Interviewer: The target is a DUF2141 domain-containing protein from Alphaproteobacteria: MPPARADTLVVTVRDIRSSEGDIRIALYNSADNFLVDGRTAATQSLSAQEGAVTFVFANLRPGIYAAAAFHDENRSGDFDTNFIGLPREGYGFSNGARALLGPPAFEDASVELVRSSAETDLPMNY

The starting nanobody, numbered sequentially along its chain, is: QVQLVESGGGLVQAGGSLRLSCAASGSIRSILTMGWYRQAPGKQRELVAAISRDGEIVYADSVKGRFTLSRDNAKNTVYLQMNSLKPEDTAVYYCNVLSYLTYWGQGTQVTVSS

Structure prediction before any mutation:
Amino acid sequence: MPPARADTLVVTVRDIRSSEGDIRIALYNSADNFLVDGRTAATQSLSAQEGAVTFVFANLRPGIYAAAAFHDENRSGDFDTNFIGLPREGYGFSNGARALLGPPAFEDASVELVRSSAETDLPMNY
Amino acid sequence: QVQLVESGGGLVQAGGSLRLSCAASGSIRSILTMGWYRQAPGKQRELVAAISRDGEIVYADSVKGRFTLSRDNAKNTVYLQMNSLKPEDTAVYYCNVLSYLTYWGQGTQVTVSS
């Protein structure tokens, strides 16, 4: 029988520098889908709070997940093709995976959801 | 939607030079990294060079000292200067941009004849 969709993943986004704007988060359920447009397993958005914001993703199938988040402080509608002058938005990945020299590996950001619930941290980097 | 425009590939004799460019445009948010990967027939795609938003640059060992990555922040463009080219550098070169999502260019062919 396929696994039931009853599991819960809790992601705590930490090190948020300001309460401006929103924290936007996406879950991915495989390496092939990781950070690919349109391939999320789930998404949420909450108002930012300086320090930390907690996201609860209910009704998930058991499996391996990775999360990516960014802090949309108030620049979401104004896209600029210029690196210079763009504000540095906060970003982060579950387990503290870093995008230092390219996309992080799904495995470095992954969390196993096998016992009805799991928790992971997602530290923000500015 | 981010669009990547790659240019600068082609056919060159061993020892020659080429300069690749990749310009990112569209709905660009904060860019985290930009760089170049390559894929030769029958091989897996491999990193060639990348630069972070902090300006840190990495090169594959096989290209160190021969390839130089640079960035024009005003134009969201990265350049790969490829000097002292060898036949083993023959591959399709792909631009990669990591912003909030991962984006790939369509690829540009580089062919180095002996």
């Amino acid at each position: 029988m396929p696994p039931a969709r009853a599991d819960t993943l809790v992601v705590t986004v930490r090190d948020i520098r300001s309460s401006e704007g929103d924290i936007r988060i996406a879950l991915y359920n495989s390496a092939d889908n990781f950070l690919v447009d349109g391939r999320t397993a789930a998404t949420q958005s909450l108002s930012a709070q300086e320090g930390a914001v907690t996201f609860v993703f209910a009704n998930l199938r058991p499996g391996i997940y990775a999360a990516a988040a960014f802090h949309d402080e108030n620049r979401s509608g104004d896209f600029d093709t210029n690196f210079i002058g763009l504000p540095r938005e906060g970003y982060g990945f579950s387990n503290g995976a870093r995008a230092l020299l390219g996309p992080p590996a799904f495995e470095d950001a992954s969390v196993e959801l096998v016992r009805s619930s799991a928790e992971t941290d997602l530290p923000m980097n500015y | 939607q981010v669009q990547l425009v790659e240019s600068g590939g082609g056919l060159v004799q061993a020892g020659g030079s080429l300069r690749l460019s990749c310009a990112a445009s569209g709905s660009i948010r904060s860019i985290l990294t930009m760089g170049w990967y390559r894929q030769a027939p029958g091989k897996q795609r491999e990193l060639v060079a990348a630069i972070s938003r902090d300006g840190e640059i990495v090169y594959a060992d096989s290209v160190k000292g021969r390839f130089t990555l640079s960035r024009d922040n005003a134009k969201n463009t990265v350049y790969l200067q490829m000097n002292s080219l060898k036949p083993e550098d023959t591959a399709v070169y792909y631009c990669n941009v990591l912003s909030y999502l991962t984006y790939w260019g369509q690829g540009t062919q580089v062919t180095v004849s002996s």

Designer: Every structure and binding outcome here is computed rather than measured.

Interviewer: Is binding worse or better with S27F/T102D in the binder?

Designer: Far worse, by prediction. In the starting design, S27 in CDR1 only grazes target F79, while T102 in CDR3 rests against target P103 and forms a backbone-to-backbone hydrogen bond with target L35. The variant has no reliable modelled pose. An aspartate may be unwelcome beside those nonpolar residues, but I can't separate its effect from the phenylalanine's.

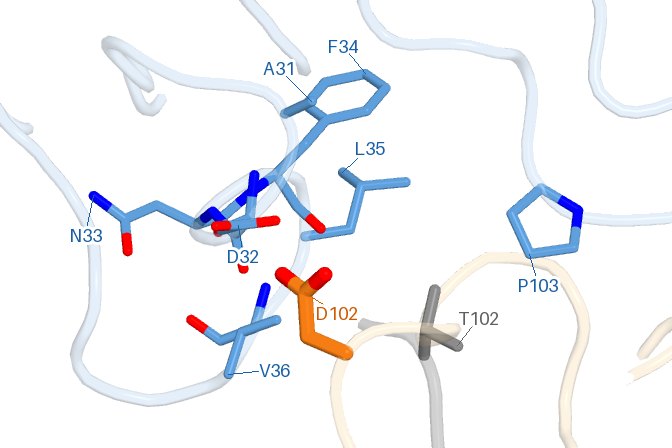
T102D overlaid on the earlier pose near target L35 and P103, with the old side chain gray, the new one orange and target residues blue. Throughout, dashed lines are the polar contacts of just the one model drawn; only those that persist from model to model count as bonds in the text.

Interviewer: I need a binder at least as good as the current lead. Does G26N clear that bar?

Designer: Yes, it is predicted to roughly match it. This CDR1 position trades a faint contact with target T81 for one with D80. Binder S30 gains a hydrogen bond to target E89, while binder R29 leaves target F70. With no net gain, the starting design stays.

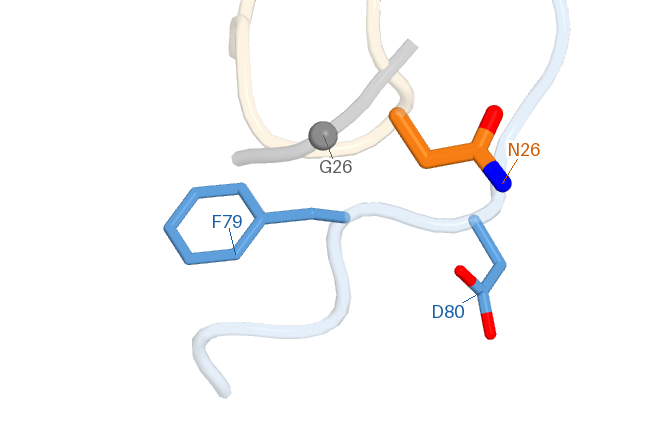
G26N beside target F79 and D80.

Interviewer: Is complex formation favoured or disfavoured by M34L/Y100D?

Designer: Strongly disfavoured, in the prediction. M34 in CDR1 originally lies against target F83, and Y100 in CDR3 against target F70. The variant can't be placed with confidence, so its contacts are unknown. Replacing a ring with a short acid beside F70 looks costly, though either mutation could be responsible.

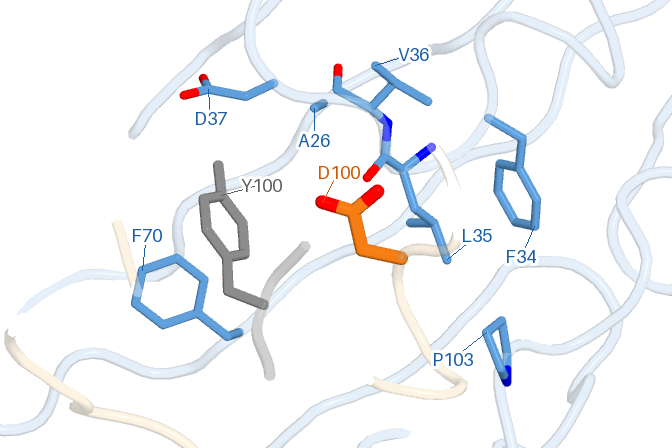
Y100D overlaid on the earlier pose, with target L35, D37 and F70.

Interviewer: What would you expect from V58M?

Designer: Expect roughly unchanged binding. Valine and methionine at this CDR2 position both meet target L101, so the longer chain seems to add little. Binder Q1 picks up a hydrogen bond to target D37, but the mutation isn't kept.

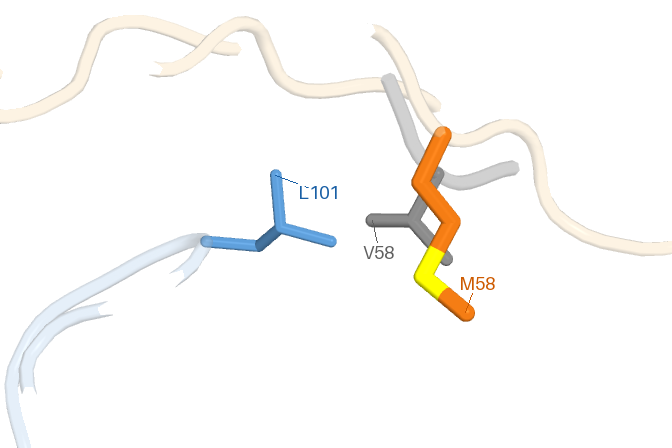
V58M beside target L101.

Interviewer: Is binding worse or better with L101E in the binder's CDR3?

Designer: Worse, as modelled. The leucine sits against target L35 and D37. Glutamate keeps those neighbours but brings its negative charge close to that of D37, and repulsion is the likely cost.

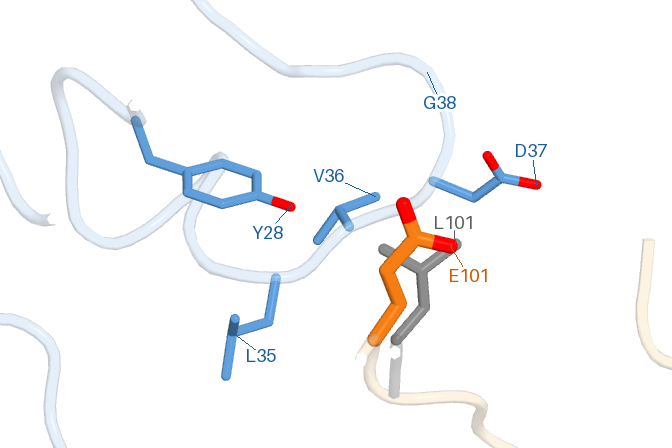
L101E with target Y28, L35 and D37.

Interviewer: Does T102V at least match the current lead?

Designer: Yes, and it is predicted to surpass it. Valine retains threonine's backbone hydrogen bond with target L35 and its contact with target P103, and now also packs against L35. The side chains are similar in shape, but valine has a methyl in place of the hydroxyl, which probably suits this nonpolar patch. This variant becomes the current lead.

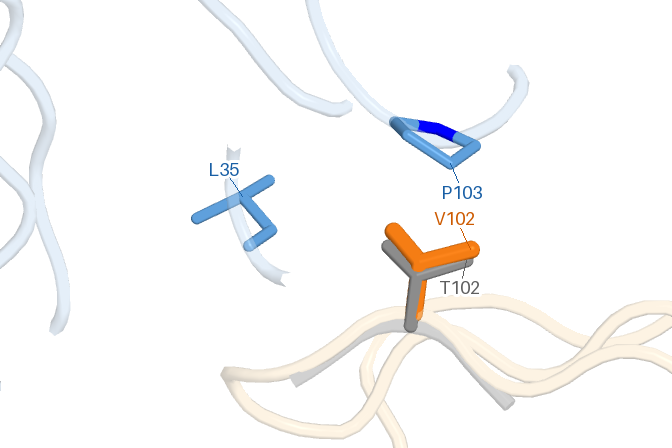
T102V with target L35 and P103.

Interviewer: Is complex formation favoured or disfavoured by Y100R/L101I?

Designer: Favoured, according to the prediction. Binder Y100 lies against target A68, A69 and F70. Arginine keeps the F70 contact and adds salt bridges to target D72 and E89, despite approaching the positive target R24. Isoleucine meets target L35 and D37, as leucine does. Elsewhere, binder T33 reaches target L101, and binder R29 leaves F70. The salt bridges are a plausible explanation, but this trial doesn't isolate them. Both mutations carry forward.

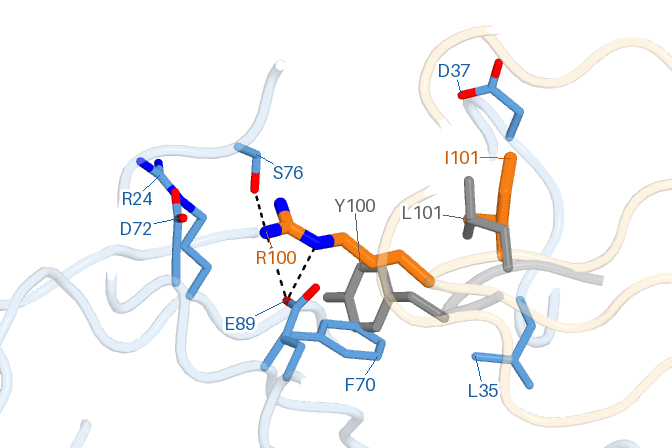
Y100R/L101I with target R24, L35, D37, F70, D72 and E89.

Interviewer: What would you expect if L98M/R100I were applied next?

Designer: Weaker binding, likely, is the prediction. In CDR3, methionine extends position 98's contact from target P103 to F93, A99 and P104 as well. Isoleucine settles against target F79 and Y91, giving up arginine's F70 contact and salt bridges. Binder N76 also loses its hold on target T81 and N82. The added nonpolar packing apparently can't make up for what is lost.

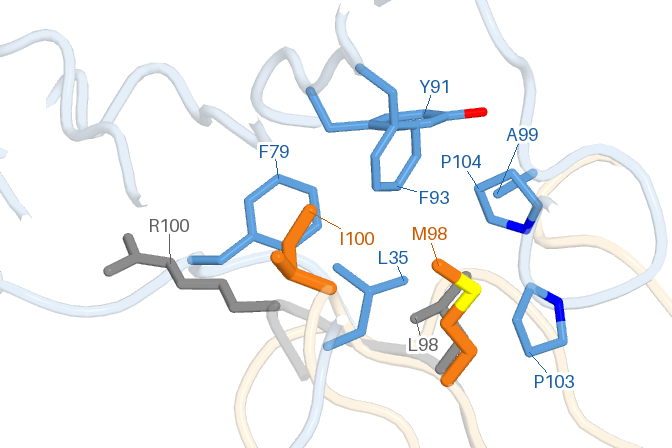
L98M/R100I with target F79, Y91, F93 and P103.

Interviewer: Does T33S make binding worse or better?

Designer: Neither; computed binding is about the same. T33 in CDR1 rests on target L101 and G102, whereas serine only brushes G102. New contacts elsewhere may compensate, with binder I28 reaching target F83 and binder R29 reaching target L86 and the P87 backbone. The current lead keeps threonine.

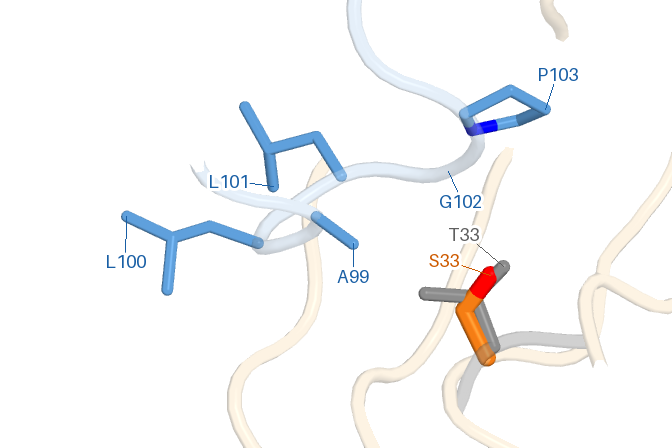
T33S beside target L101 and G102.

Interviewer: Is the R100G variant at least as good as the current lead?

Designer: No, its predicted binding falls short. Without a side chain, the position loses its packing on target F70 and its salt bridges to D72 and E89, leaving a glancing contact with target L35. This single mutation shows that the arginine matters, though glycine may also loosen the loop.

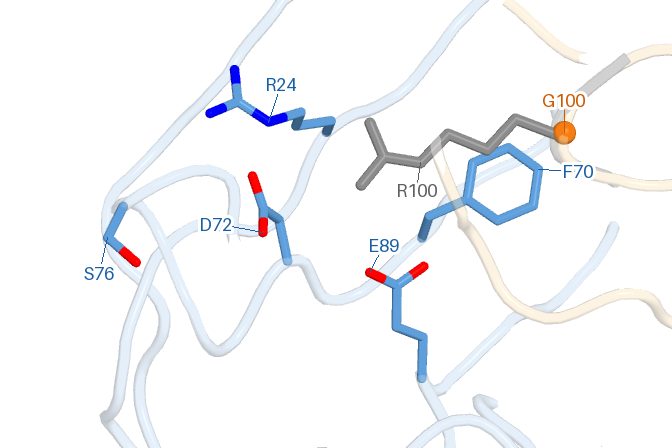
R100G with target F70, D72 and E89.

Interviewer: Does N96D favour or disfavour the complex?

Designer: It disfavours it, as modelled. N96 in CDR3 hardly reaches target P103, and aspartate makes no lasting target contact, so direct contacts explain little. The effect may be indirect: binder R100 loses its salt bridge to target D72, and binder V102 its packing against target L35.

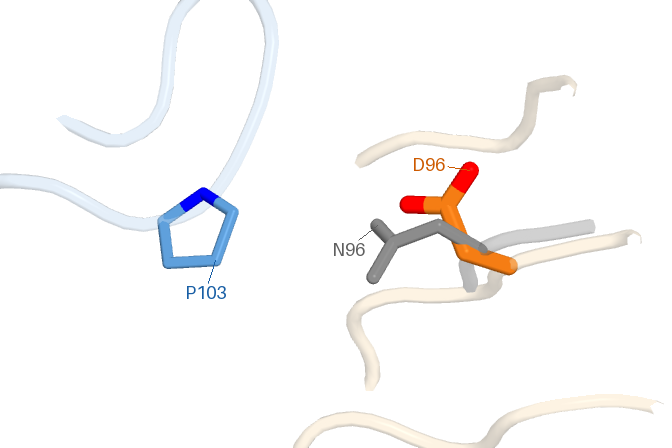
N96D with target P103.

Interviewer: What should I expect from R53Y?

Designer: Expect weaker binding, probably. R53 in CDR2 lies along target R88 and Y91 and hydrogen-bonds to the backbones of target E89 and N125. Tyrosine stays against R88 and bonds to the backbone of target L86 instead, while binder R100 loses its bridge to target D72. Arginine's reach and hydrogen bonds seem to outweigh the drawback of a positive neighbour.

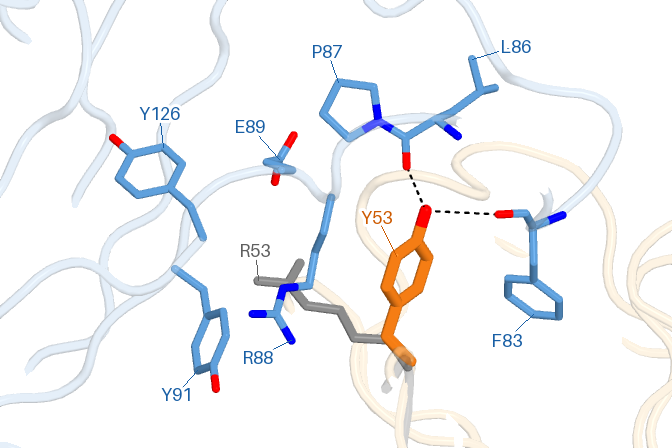
R53Y with target L86, R88, E89 and Y91.

Interviewer: Is binding worse or better with R100F?

Designer: Worse, the prediction says. Phenylalanine fits against target A26, A68, A69 and F70, and binder R29 regains F70 too. But a ring can't replace arginine's salt bridges to target D72 and E89, which suggests that this site rewards charge as well as packing.

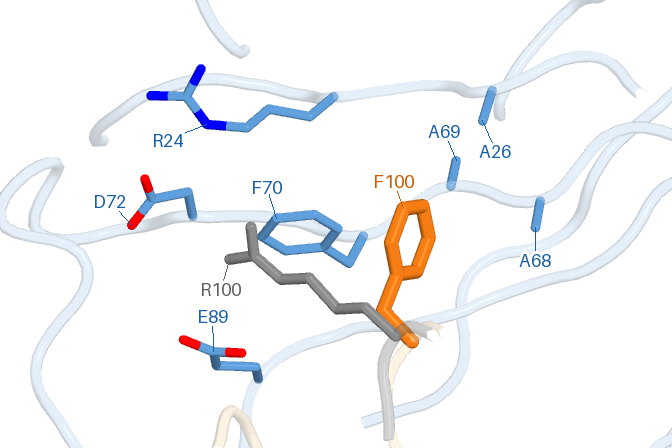
R100F with target A26, A68, A69, F70, D72 and E89.

Interviewer: Does S52M clear the bar set by the current lead?

Designer: No, it is predicted to fall short. Serine in CDR2 just skims target L100, and methionine makes fuller contact. However, binder T33 loses target L101, and binder D54 loses its salt bridge to target R88. The extra bulk may displace its neighbours.

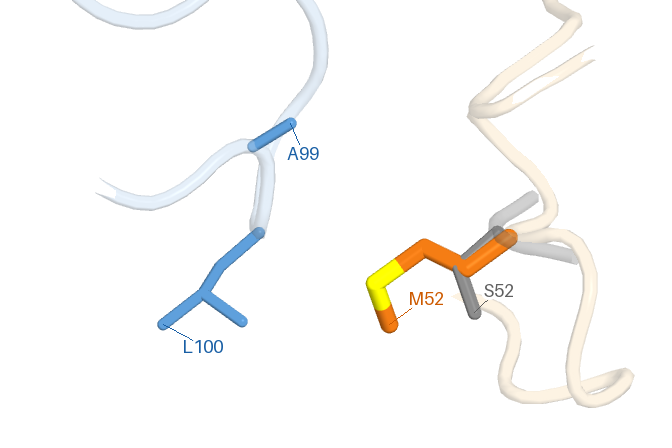
S52M beside target A99 and L100.

Interviewer: Is complex formation favoured or disfavoured by L32I/V58G?

Designer: Favoured, as computed. Isoleucine in CDR1 keeps leucine's contact with target Y91. Glycine nearly lets go of target L101, which valine leans on, and binder framework residue L47 now meets it. Binder I28 and S30 also gain hydrogen bonds to the backbones of target D80 and E89, respectively. The binder may be seating itself differently, though neither mutation can take the credit alone. Both join the current lead.

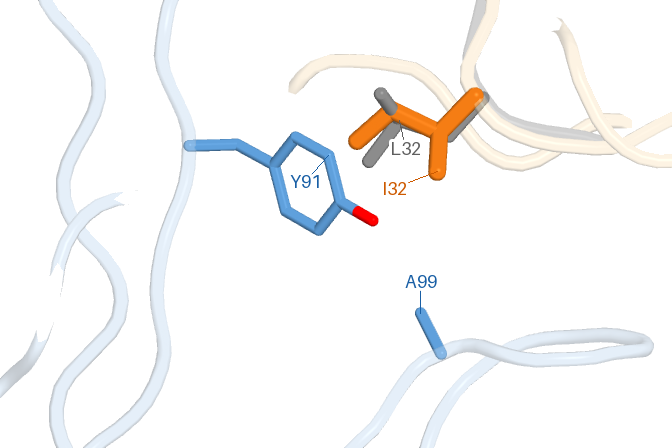
L32I with target Y91 and A99.

Interviewer: What would you expect with R53K/V102G?

Designer: Expect much weaker binding. No trustworthy pose emerges, so I can only reason from the old contacts. Lysine may fail to reproduce arginine's hydrogen bonds to the backbones of target E89 and N125, and glycine removes the side chain that rests on target L35 and P103. Either or both could matter.

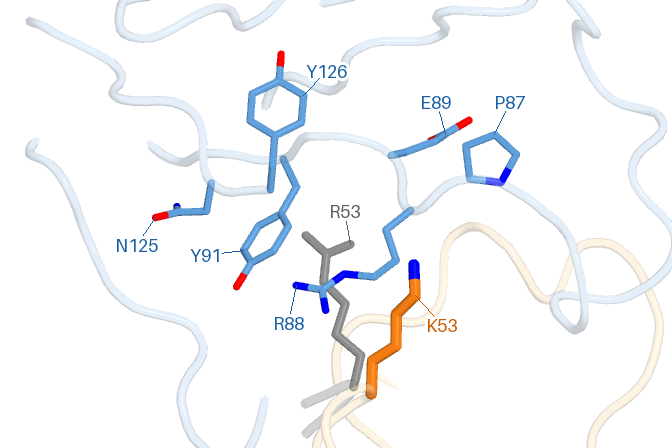
R53K overlaid on the earlier pose, with target R88, E89, Y91 and N125.

Interviewer: Is binding worse or better with R53W/R100H?

Designer: Worse, by prediction. Tryptophan keeps contact with target R88 but loses Y91 and the backbone hydrogen bonds. Histidine keeps target F70 but lacks the current lead's salt bridge to E89. Binder D54 also loses its bridge to target R88. Both rings preserve some packing at the expense of polar contacts, and their effects can't be separated.

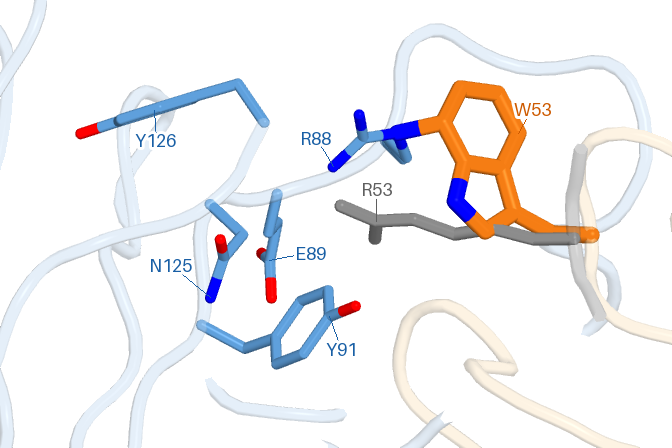
R53W with target R88, E89, Y91 and N125.

Interviewer: Which design comes out best overall?

Designer: The one carrying L32I/V58G/Y100R/L101I/T102V, which has a confidently modelled interface and is predicted to bind far better than the start: QVQLVESGGGLVQAGGSLRLSCAASGSIRSIITMGWYRQAPGKQRELVAAISRDGEIGYADSVKGRFTLSRDNAKNTVYLQMNSLKPEDTAVYYCNVLSRIVYWGQGTQVTVSS

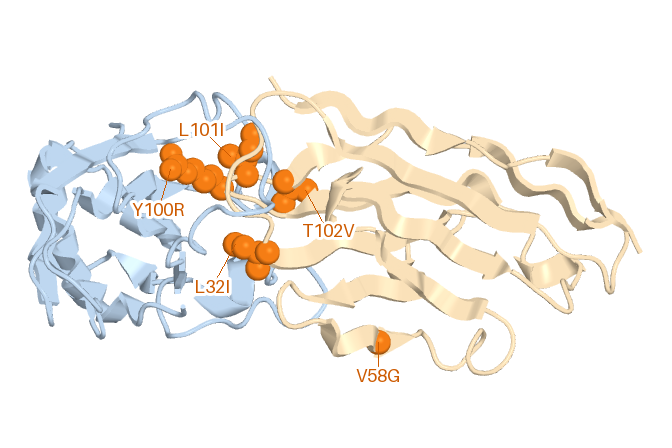
The whole final complex, with the target pale blue, the binder pale orange and side chains that differ from the start as orange spheres.

Interviewer: So what does this target want from a binder?

Designer: In CDR3, the predictions favour arginine at binder position 100, where it can lie against target F70 and pair with E89. They favour nonpolar residues next to it: isoleucine at 101 by target L35 and D37, and valine at 102 against L35 and P103, with its backbone hydrogen bond intact.

In CDR2, they favour R53 bonding to the target backbone and D54 pairing with target R88. In CDR1, the best model has R29 pairing with target D72, I31 on target F83, and I28 and S30 bonding to the target backbone. Binder I32 on target Y91 and glycine at binder position 58 are supported only as a pair.

The predictions argue against acids at binder positions 96 and 101, methionine's bulk at 52, and trading the arginine at 53 or 100 for an aromatic ring. Extra packing tends not to pay here when it costs a salt bridge.